# Reading an Interface Through Its Mutants: A Minibinder Against a Viral Papain-Like Amidase

## The starting design and how it sat

The target was a permuted papain-like amidase of the YaeF/YiiX C92 family from a coccolithovirus, a virus of marine algae; the sequence shown may be only one domain of it. The binder was a 72-residue minibinder. Every structure and every outcome described here was computed, and nothing was measured at the bench.

Target sequence: MFRNRRGNLPFQIAGIEMYIYPVDDDAIKFHDLQEGDIIAMEGKRVTSFVIAAASGKVSHVGQMMKLGGKLWLVESVDNINSSITRWDNEGCCPVRSGVSASALPTLMFLYKRSGVYRPTPALTEKELDIMRTEFLKLYGNPYETNLLMFLNAFTGMPTLWKRKNFYCSQLTAYLFRKAGRLNSQYNLIRYKTGNYRPNDLVNSIKCNYKGKLPGTKPIVFKRHVHTDEPTTS

Starting design: MSIIILEMSYRDALRLLRSMLRELESKPDSPQNRKDIRSLKDLIEAVKELARRQGIENPENKESPKKVGIVV

The predicted pose of the binder on its target:
């Protein structure tokens, strides 16, 4: 945990942004993360009452994706601190809000709890390519702030509206659905609508808890997934 | 690689950061340089606070097996 009461400011020194974290023996290292790892995070600050109510205490979810040869956290965010390093779409059009990607280590000052959930069996290159292709189509799409959509995530009620905007777990659910990894049997209504809470997400994707990120306490969801045995296609 | 992650002992980290502070303090005075010096001092204090929270006494003078990560 950083000292600042807002917990959050990177240190800008001679044009370089610097961050620190304690090395934890029981944390997964950033370089051990893999494409498709689902990252659940609970913030130090409540973002809004509606988001907290709809998602439980977990305030953010994203997934790791290789873009331009490096791992990024693919996410949908309403507003992001200007100090967070963002994927710049290879110099084309960096995006601060909505569907975009962040350098995960630069986010760690925002969160007090985290959990890393790894899909099992391992994602194939075809599945990863599908997810990457779909992310690129959605890049820059606005963050979903419609109150009805947040309440639907809490209740699981369907919406009839065309989906162009995403809140965090909707994006992850959408990408895993496109890859064929989202199980409809857990909750058919959420499957049809894409209105997932973080707990619903990890129960709908066969995955294993791999640990917490450095400097955070763990998030361990109650889940129904089986062990590491191979799954059917 | 757009991000460099350095993991080192708290003692080594503080020595590195204080070396950087001496370098900045040797430069001509300017509003930007004063801002950079203040930010680096704040970073040094943040590293010391992390060390304290991990139970490390006197991190500048004693080596510890615990490490801090620096992201650049």

The starting design was modelled with two strands and two helices. Strand 2, near the binder's C-terminus, lay alongside a target strand and paired with it backbone to backbone: the binder's Lys67, Gly69 and Val71 bonded with the target's Val23, Tyr21 and Tyr19. Helix 2 crossed the neighbouring surface. Its Leu43 packed on the target's Phe11, Met18 and Ile20, its Leu50 covered Ile20, Tyr21 and Pro22, and its Asp36 hydrogen-bonded to the backbone of Ala14. Strand 1 added Ile5, against the target's Tyr21 and Phe30, and Glu7, which formed a salt bridge with Lys29.

## The end of helix 2 and the middle of strand 2

The first mutant carried Arg53Asn, near the C-terminal end of helix 2. It was neither a better nor a poorer predicted binder than the starting design, which stayed the best design so far. Arg53 had only grazed the target's Met1 and Phe2, and Asn53 made no lasting contact at all. Elsewhere, the binder's Ile5 picked up packing against the target's Pro105. The likely reason for so little change is that the arginine had little contact to lose.

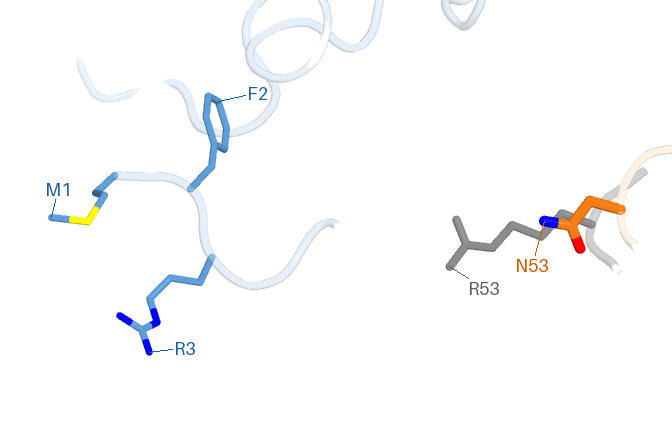
Close-up of Arg53Asn, with the old side chain in gray, the new one in orange and the target's Met1, Phe2 and Arg3 in blue. The close-ups each come from a single predicted structure, whose polar contacts are dashed; the discussion ignores those that don't recur across predictions.

The second mutant carried Ile70Thr, in the middle of strand 2. It was a far poorer predicted binder, and the starting design was kept. Ile70 had made light contact with the target's Met18, Tyr19, Ile20 and Tyr21. The threonine mutant could not be placed on the target with confidence, so its new contacts cannot be read. Threonine is smaller and more polar than isoleucine, which probably suited this largely hydrophobic stretch less well.

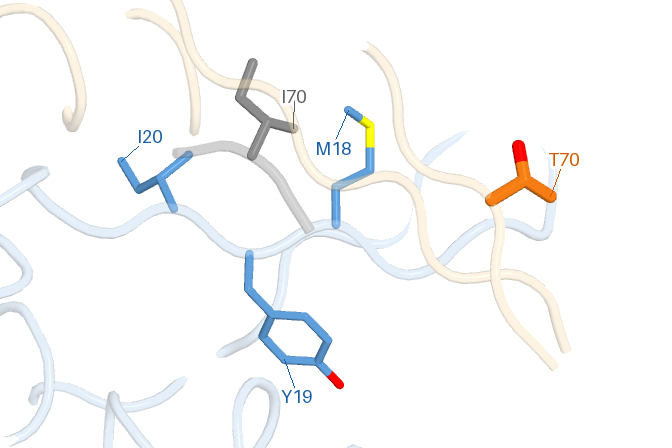
Close-up of Ile70Thr, laid onto the earlier design's pose, with the target's Met18, Tyr19 and Ile20.

The third mutant combined Asp36Arg/Arg53Asn/Gly69Ala: one substitution at the start of helix 2, one near its end and one in strand 2. It was a far better predicted binder and became the best design so far. Asp36 had packed on the target's Ile13 and hydrogen-bonded to the backbone of Ala14; Arg36 merely skimmed Ala14, Gly15 and Ile16. Asn53 now packed on and hydrogen-bonded to the target's Lys44, and also bonded to the backbone of Phe109. Ala69 kept the backbone pairing with Tyr21 and added side-chain packing on it.

The whole binder also shifted. Its Leu17 and Met20 reached the target's Ile20 and Met18, and its Asp42 hydrogen-bonded to Ser82, while Ile3 and Ile5 gave up their contacts with Ala103, Tyr21 and Phe30. Arg53Asn alone had changed little in the earlier pose, but the three changes came together here, so the gain cannot be assigned to any one of them.

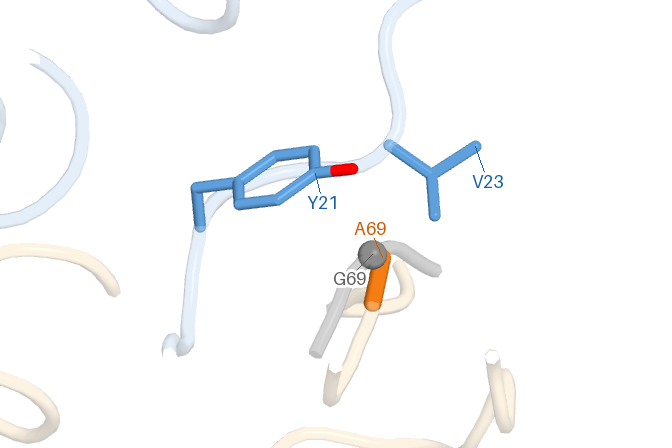
Close-up of Gly69Ala, with the target's Tyr21 and Val23.

## Along helix 2

The next mutant carried Glu49Lys, in the later half of helix 2. It was a poorer predicted binder, and the triple mutant remained the best design so far. Glu49 had formed a salt bridge with the target's Lys44 while packing on Phe109. Lys49 kept the packing but lost the salt bridge, and the binder's Val68 also lost its contact with Tyr21. The charge reversal offers a plausible reason: it put a positive side chain where a negative one had faced a lysine.

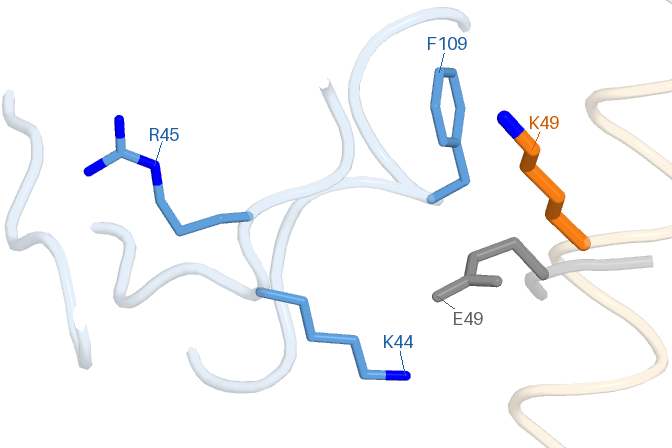
Close-up of Glu49Lys, with the target's Lys44, Arg45 and Phe109.

Gln54Arg came next, at the last turn of helix 2. This mutant was a far poorer predicted binder and was not carried forward. Gln54 had packed on the target's Pro22. Arg54 kept that packing and gained a hydrogen bond to the backbone of Val23, so on paper the local contacts improved. They do not explain the result, a reminder that one added bond does not guarantee a better predicted complex.

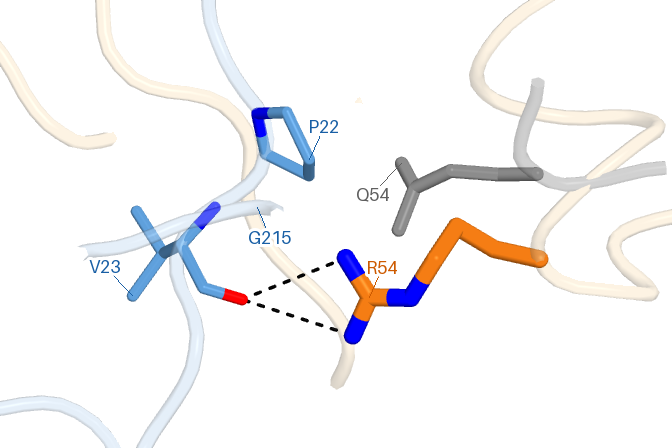
Close-up of Gln54Arg, with the target's Pro22, Val23 and Gly215.

Arg36Leu followed, at the start of helix 2. The mutant was a far poorer predicted binder, and Arg36 was retained. The arginine had touched the target's Ala14, Gly15 and Ile16 only lightly, and the leucine held no steady contact there. Swapping a charged side chain for a greasy one may have suited this edge badly, but the loss of such light contacts hardly accounts for so large a fall.

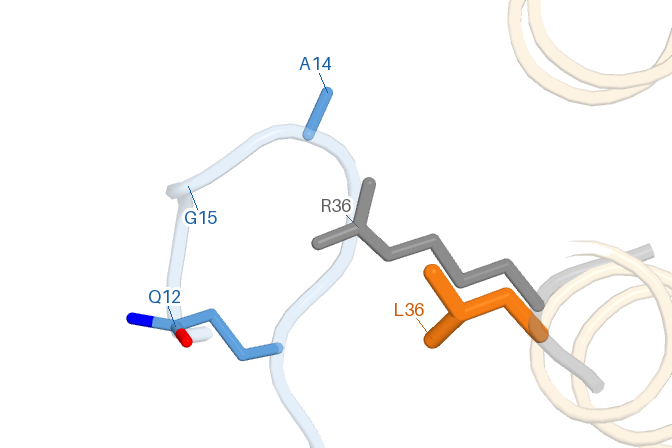
Close-up of Arg36Leu, with the target's Gln12, Ala14 and Gly15.

## Strand 2 and the last turns of helix 2

Attention returned to the middle of strand 2 with Ile70Phe. This mutant was a far poorer predicted binder, so Ile70 stayed. In the best design so far, Ile70 packed on the target's Met18 and Ile20. With phenylalanine, no trustworthy placement emerged, and the new contacts are unknown. Phenylalanine is hydrophobic too, so greasiness alone was evidently not enough; its greater bulk was probably the difficulty.

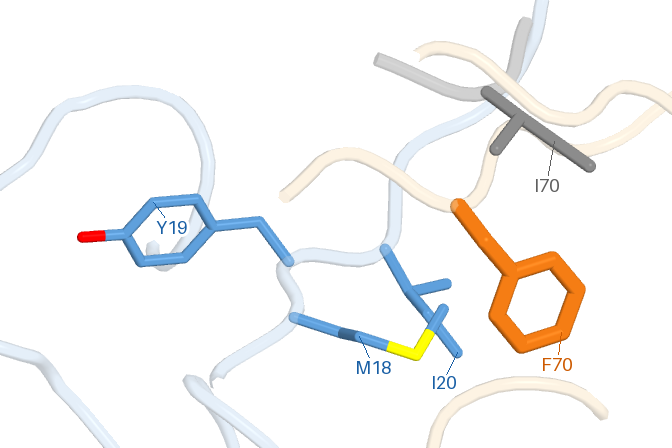
Close-up of Ile70Phe, with the target's Met18, Tyr19 and Ile20.

Leu50Gly was a more drastic change, removing a whole side chain from the later half of helix 2. The mutant was a better predicted binder and became the best design so far. Leu50 had packed on the target's Pro22, Met108 and Phe109. Gly50 gave up that packing, but its backbone now hydrogen-bonded with the backbone of Phe109.

The binder resettled around it. Its Tyr10 and Val47 gained packing on Phe109 and its Met20 on Ile13, while Leu17 lost Ile20, and Ala46 and Glu49 lost Phe109. A reasonable inference is that losing the bulky side chain let the helix backbone come close to the target.

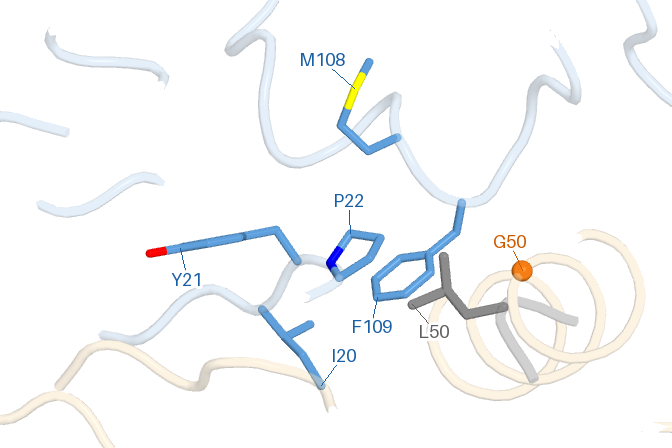
Close-up of Leu50Gly, with the target's Ile20, Tyr21, Pro22, Met108 and Phe109.

Ala69Leu tested a larger side chain in strand 2. The mutant was a far poorer predicted binder, and the glycine-50 design was kept. Ala69 had paired with the target's Tyr21 through its backbone and packed on the same residue with its small side chain. The leucine version gave no reliable pose, so its contacts cannot be compared. The extra size was probably too much for a position held so near the target strand.

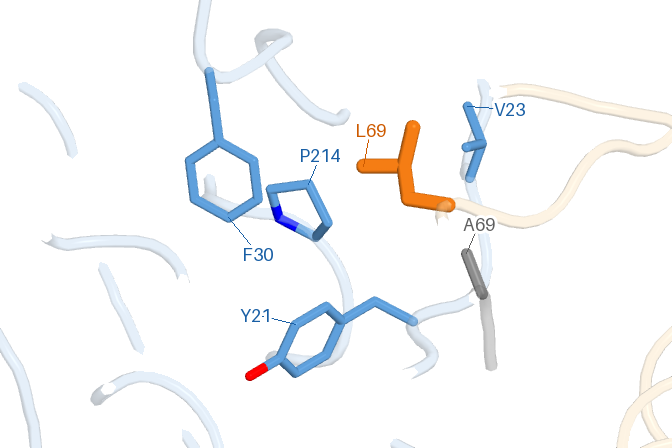
Close-up of Ala69Leu, with the target's Tyr21, Val23, Phe30 and Pro214.

Gln54Arg was then tried again, this time in the design carrying Gly50. The mutant was a better predicted binder and became the best design so far. Gln54 had only brushed the target's Pro22 and Gly215 in this pose; Arg54 packed on Gly215 and hydrogen-bonded to the backbone of Val23. The longer side chain probably made better use of the spot. Yet the same bond to Val23 had appeared in the earlier, unsuccessful attempt, so the bond alone cannot be the reason. What differed was the surrounding design.

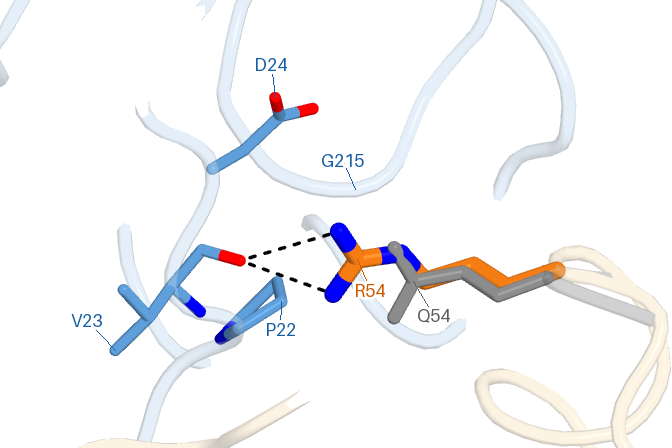
Close-up of Gln54Arg in the later design, with the target's Pro22, Val23, Asp24 and Gly215.

## The face and flank of helix 2

Arg38Gln sat near the start of helix 2. The mutant matched the best design so far as a predicted binder, and Arg38 was left in place. Both side chains made only a slight contact with the target's Ser82. Losing the positive charge seems to have mattered little, presumably because the arginine was not using it in any steady contact.

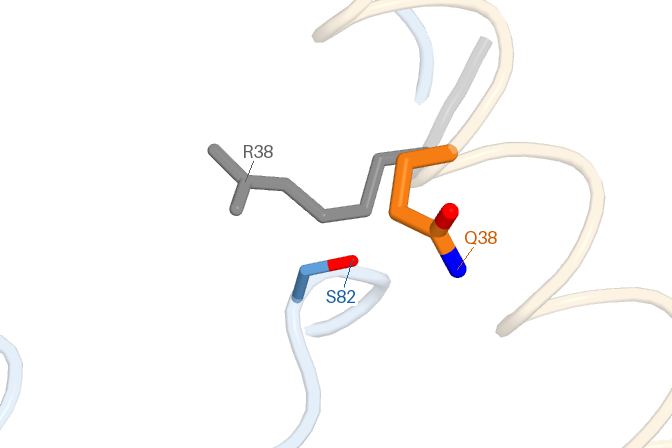
Close-up of Arg38Gln, with the target's Ser82.

Leu40Ile, two residues further along, exchanged one hydrophobic side chain for another of the same size. Even so, the mutant was a far poorer predicted binder, and Leu40 was kept. The leucine had rested only lightly on the target's Phe11 and Ile13, and the isoleucine mutant could not be positioned with confidence. Such modest contacts do not explain so large a drop.

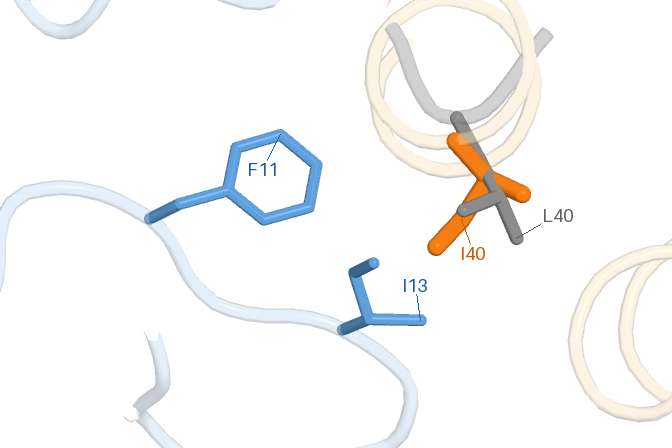
Close-up of Leu40Ile, laid onto the earlier design's pose, with the target's Phe11 and Ile13.

Glu49Arg reversed the charge at position 49 once more, now in the shifted pose. The mutant was no better and no poorer as a predicted binder, and Glu49 stayed. Here the glutamate had only light contact with the target's Phe109, while Arg49 packed on Leu110 and hydrogen-bonded to the backbone of Gly43. Without a salt bridge to Lys44 at stake, the change of charge probably cost less than it had with lysine.

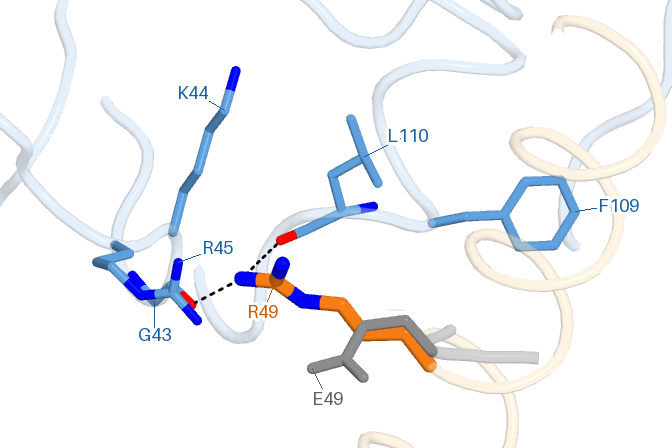
Close-up of Glu49Arg, with the target's Gly43, Lys44, Arg45, Phe109 and Leu110.

## The paired strand and its neighbours

Ala69Gly restored the starting residue in strand 2. The mutant was a far poorer predicted binder, so alanine was retained. Gly69 still paired with the backbone of the target's Tyr21 but lost the packing on it. The pose shifted as well: the binder's Ile3 and Ile5 regained Ala103 and Phe30, and Glu7 hydrogen-bonded to Tyr21, while Tyr10 lost Phe109, and both Ser39 and Asp42 lost their hydrogen bonds to Ser82. The small methyl group of alanine probably helped to hold the better-predicted arrangement. This comparison isolated position 69, though only in this later design.

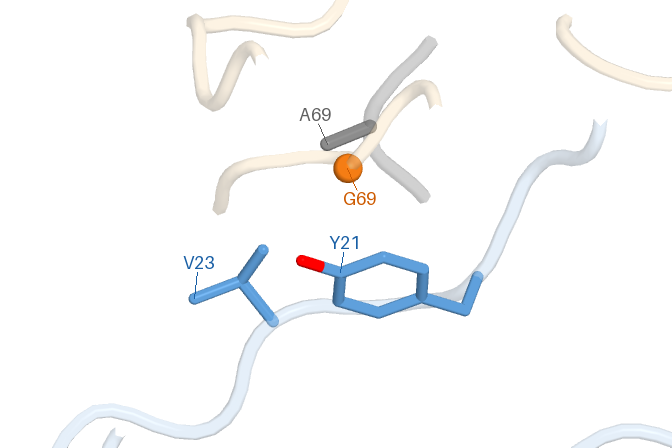
Close-up of Ala69Gly, with the target's Tyr21 and Val23.

The next mutant combined Ile4Met/Asp42Arg/Arg54Asn, in strand 1, mid-helix 2 and the end of helix 2. It was a far poorer predicted binder and was set aside. Ile4 had no steady contact with the target, whereas Asp42 had hydrogen-bonded to Ser82, and Arg54 had bonded to the backbone of Val23 and packed on Gly215. No dependable pose was found for the mutant. Disturbing two hydrogen-bonding positions at once may have contributed, but the blame cannot be divided among the three.

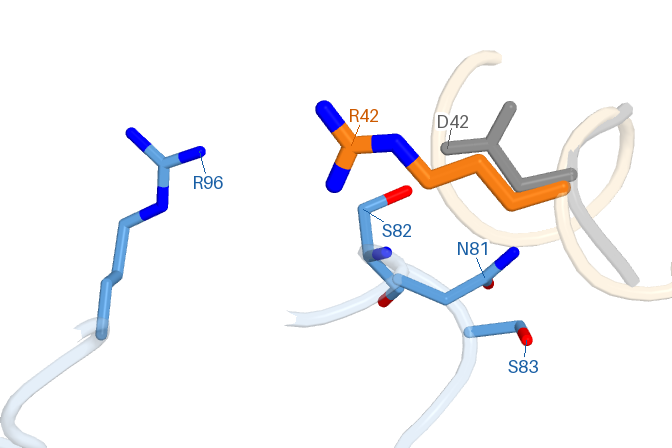
Close-up of Asp42Arg, laid onto the earlier design's pose, with the target's Asn81, Ser82, Ser83 and Arg96.

Val71Ala trimmed a side chain near the end of strand 2. The mutant was about equal to the best design so far as a predicted binder, and Val71 was kept. Val71 had packed on the target's Tyr19 and Tyr21; Ala71 lost that packing but kept its backbone pairing with Tyr19. The retained pairing probably mattered more than the side chain here.

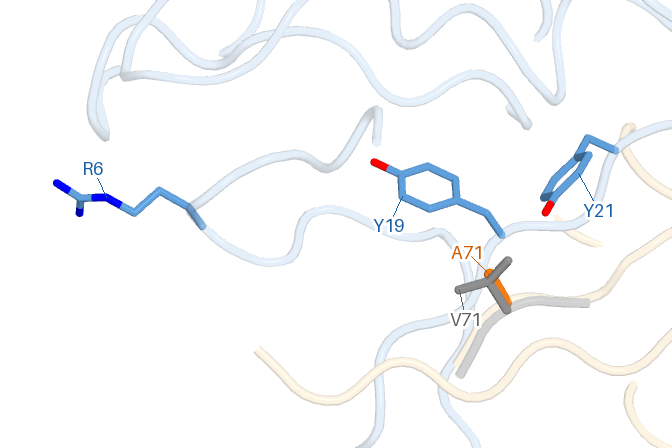
Close-up of Val71Ala, with the target's Arg6, Tyr19 and Tyr21.

## The whole interface

The best design overall was the Gln54Arg mutant made in the Gly50 design. It differed from the start by Asp36Arg/Leu50Gly/Arg53Asn/Gln54Arg/Gly69Ala and was a far better predicted binder than the starting design, with a confidently modelled interface.

Final design: MSIIILEMSYRDALRLLRSMLRELESKPDSPQNRKRIRSLKDLIEAVKEGARNRGIENPENKESPKKVAIVV

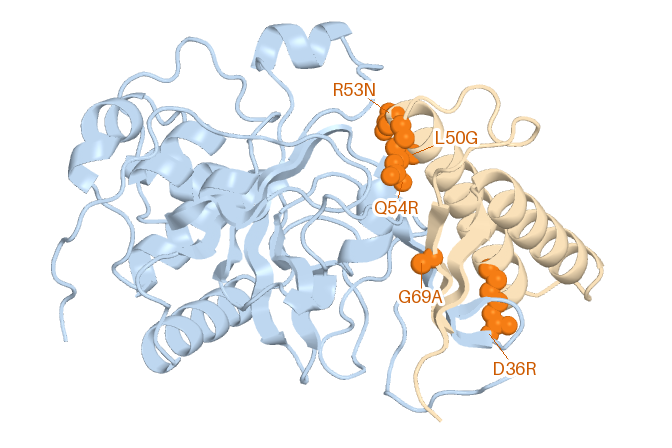
The whole final complex, with the target in pale blue, the binder in pale orange and the side chains that differ from the start as orange spheres.

## What this target wants from a binder

The predictions favored a strand laid along the target's Tyr19 to Val23, paired through the backbones of binder residues 67, 69 and 71. Position 69 wanted something small but not absent: alanine outranked both glycine and leucine in the later designs. Position 70 favored isoleucine over threonine and phenylalanine, which argues for a hydrophobic side chain of moderate size. Position 71 tolerated alanine, so its backbone appeared to matter more than its side chain.

On helix 2, the predictions favored glycine at position 50, where the backbone could meet Phe109, and nearby hydrophobic residues such as Val47 and Leu43 to cover the target's greasy surface. Leucine at 40 was preferred to isoleucine, for reasons the contacts leave open. Arginine at 54 helped only once Gly50 was present, so that choice should be tested in its own context. Arginine at 36 outranked leucine, but its advantage over the original aspartate was never isolated. Asn53 was neutral alone and arrived in the better design alongside other changes, so its value remains uncertain.

What to avoid, on these predictions, is bulk at 69, a polar or oversized side chain at 70, and a lysine at 49 when a glutamate there is bridging to Lys44. Asp42, with its hydrogen bond to Ser82, is worth keeping as a precaution, since it was replaced only alongside other changes. The broader lesson is to judge each substitution in the pose it will actually occupy: position 54 gave opposite predicted outcomes for the same change in two different designs.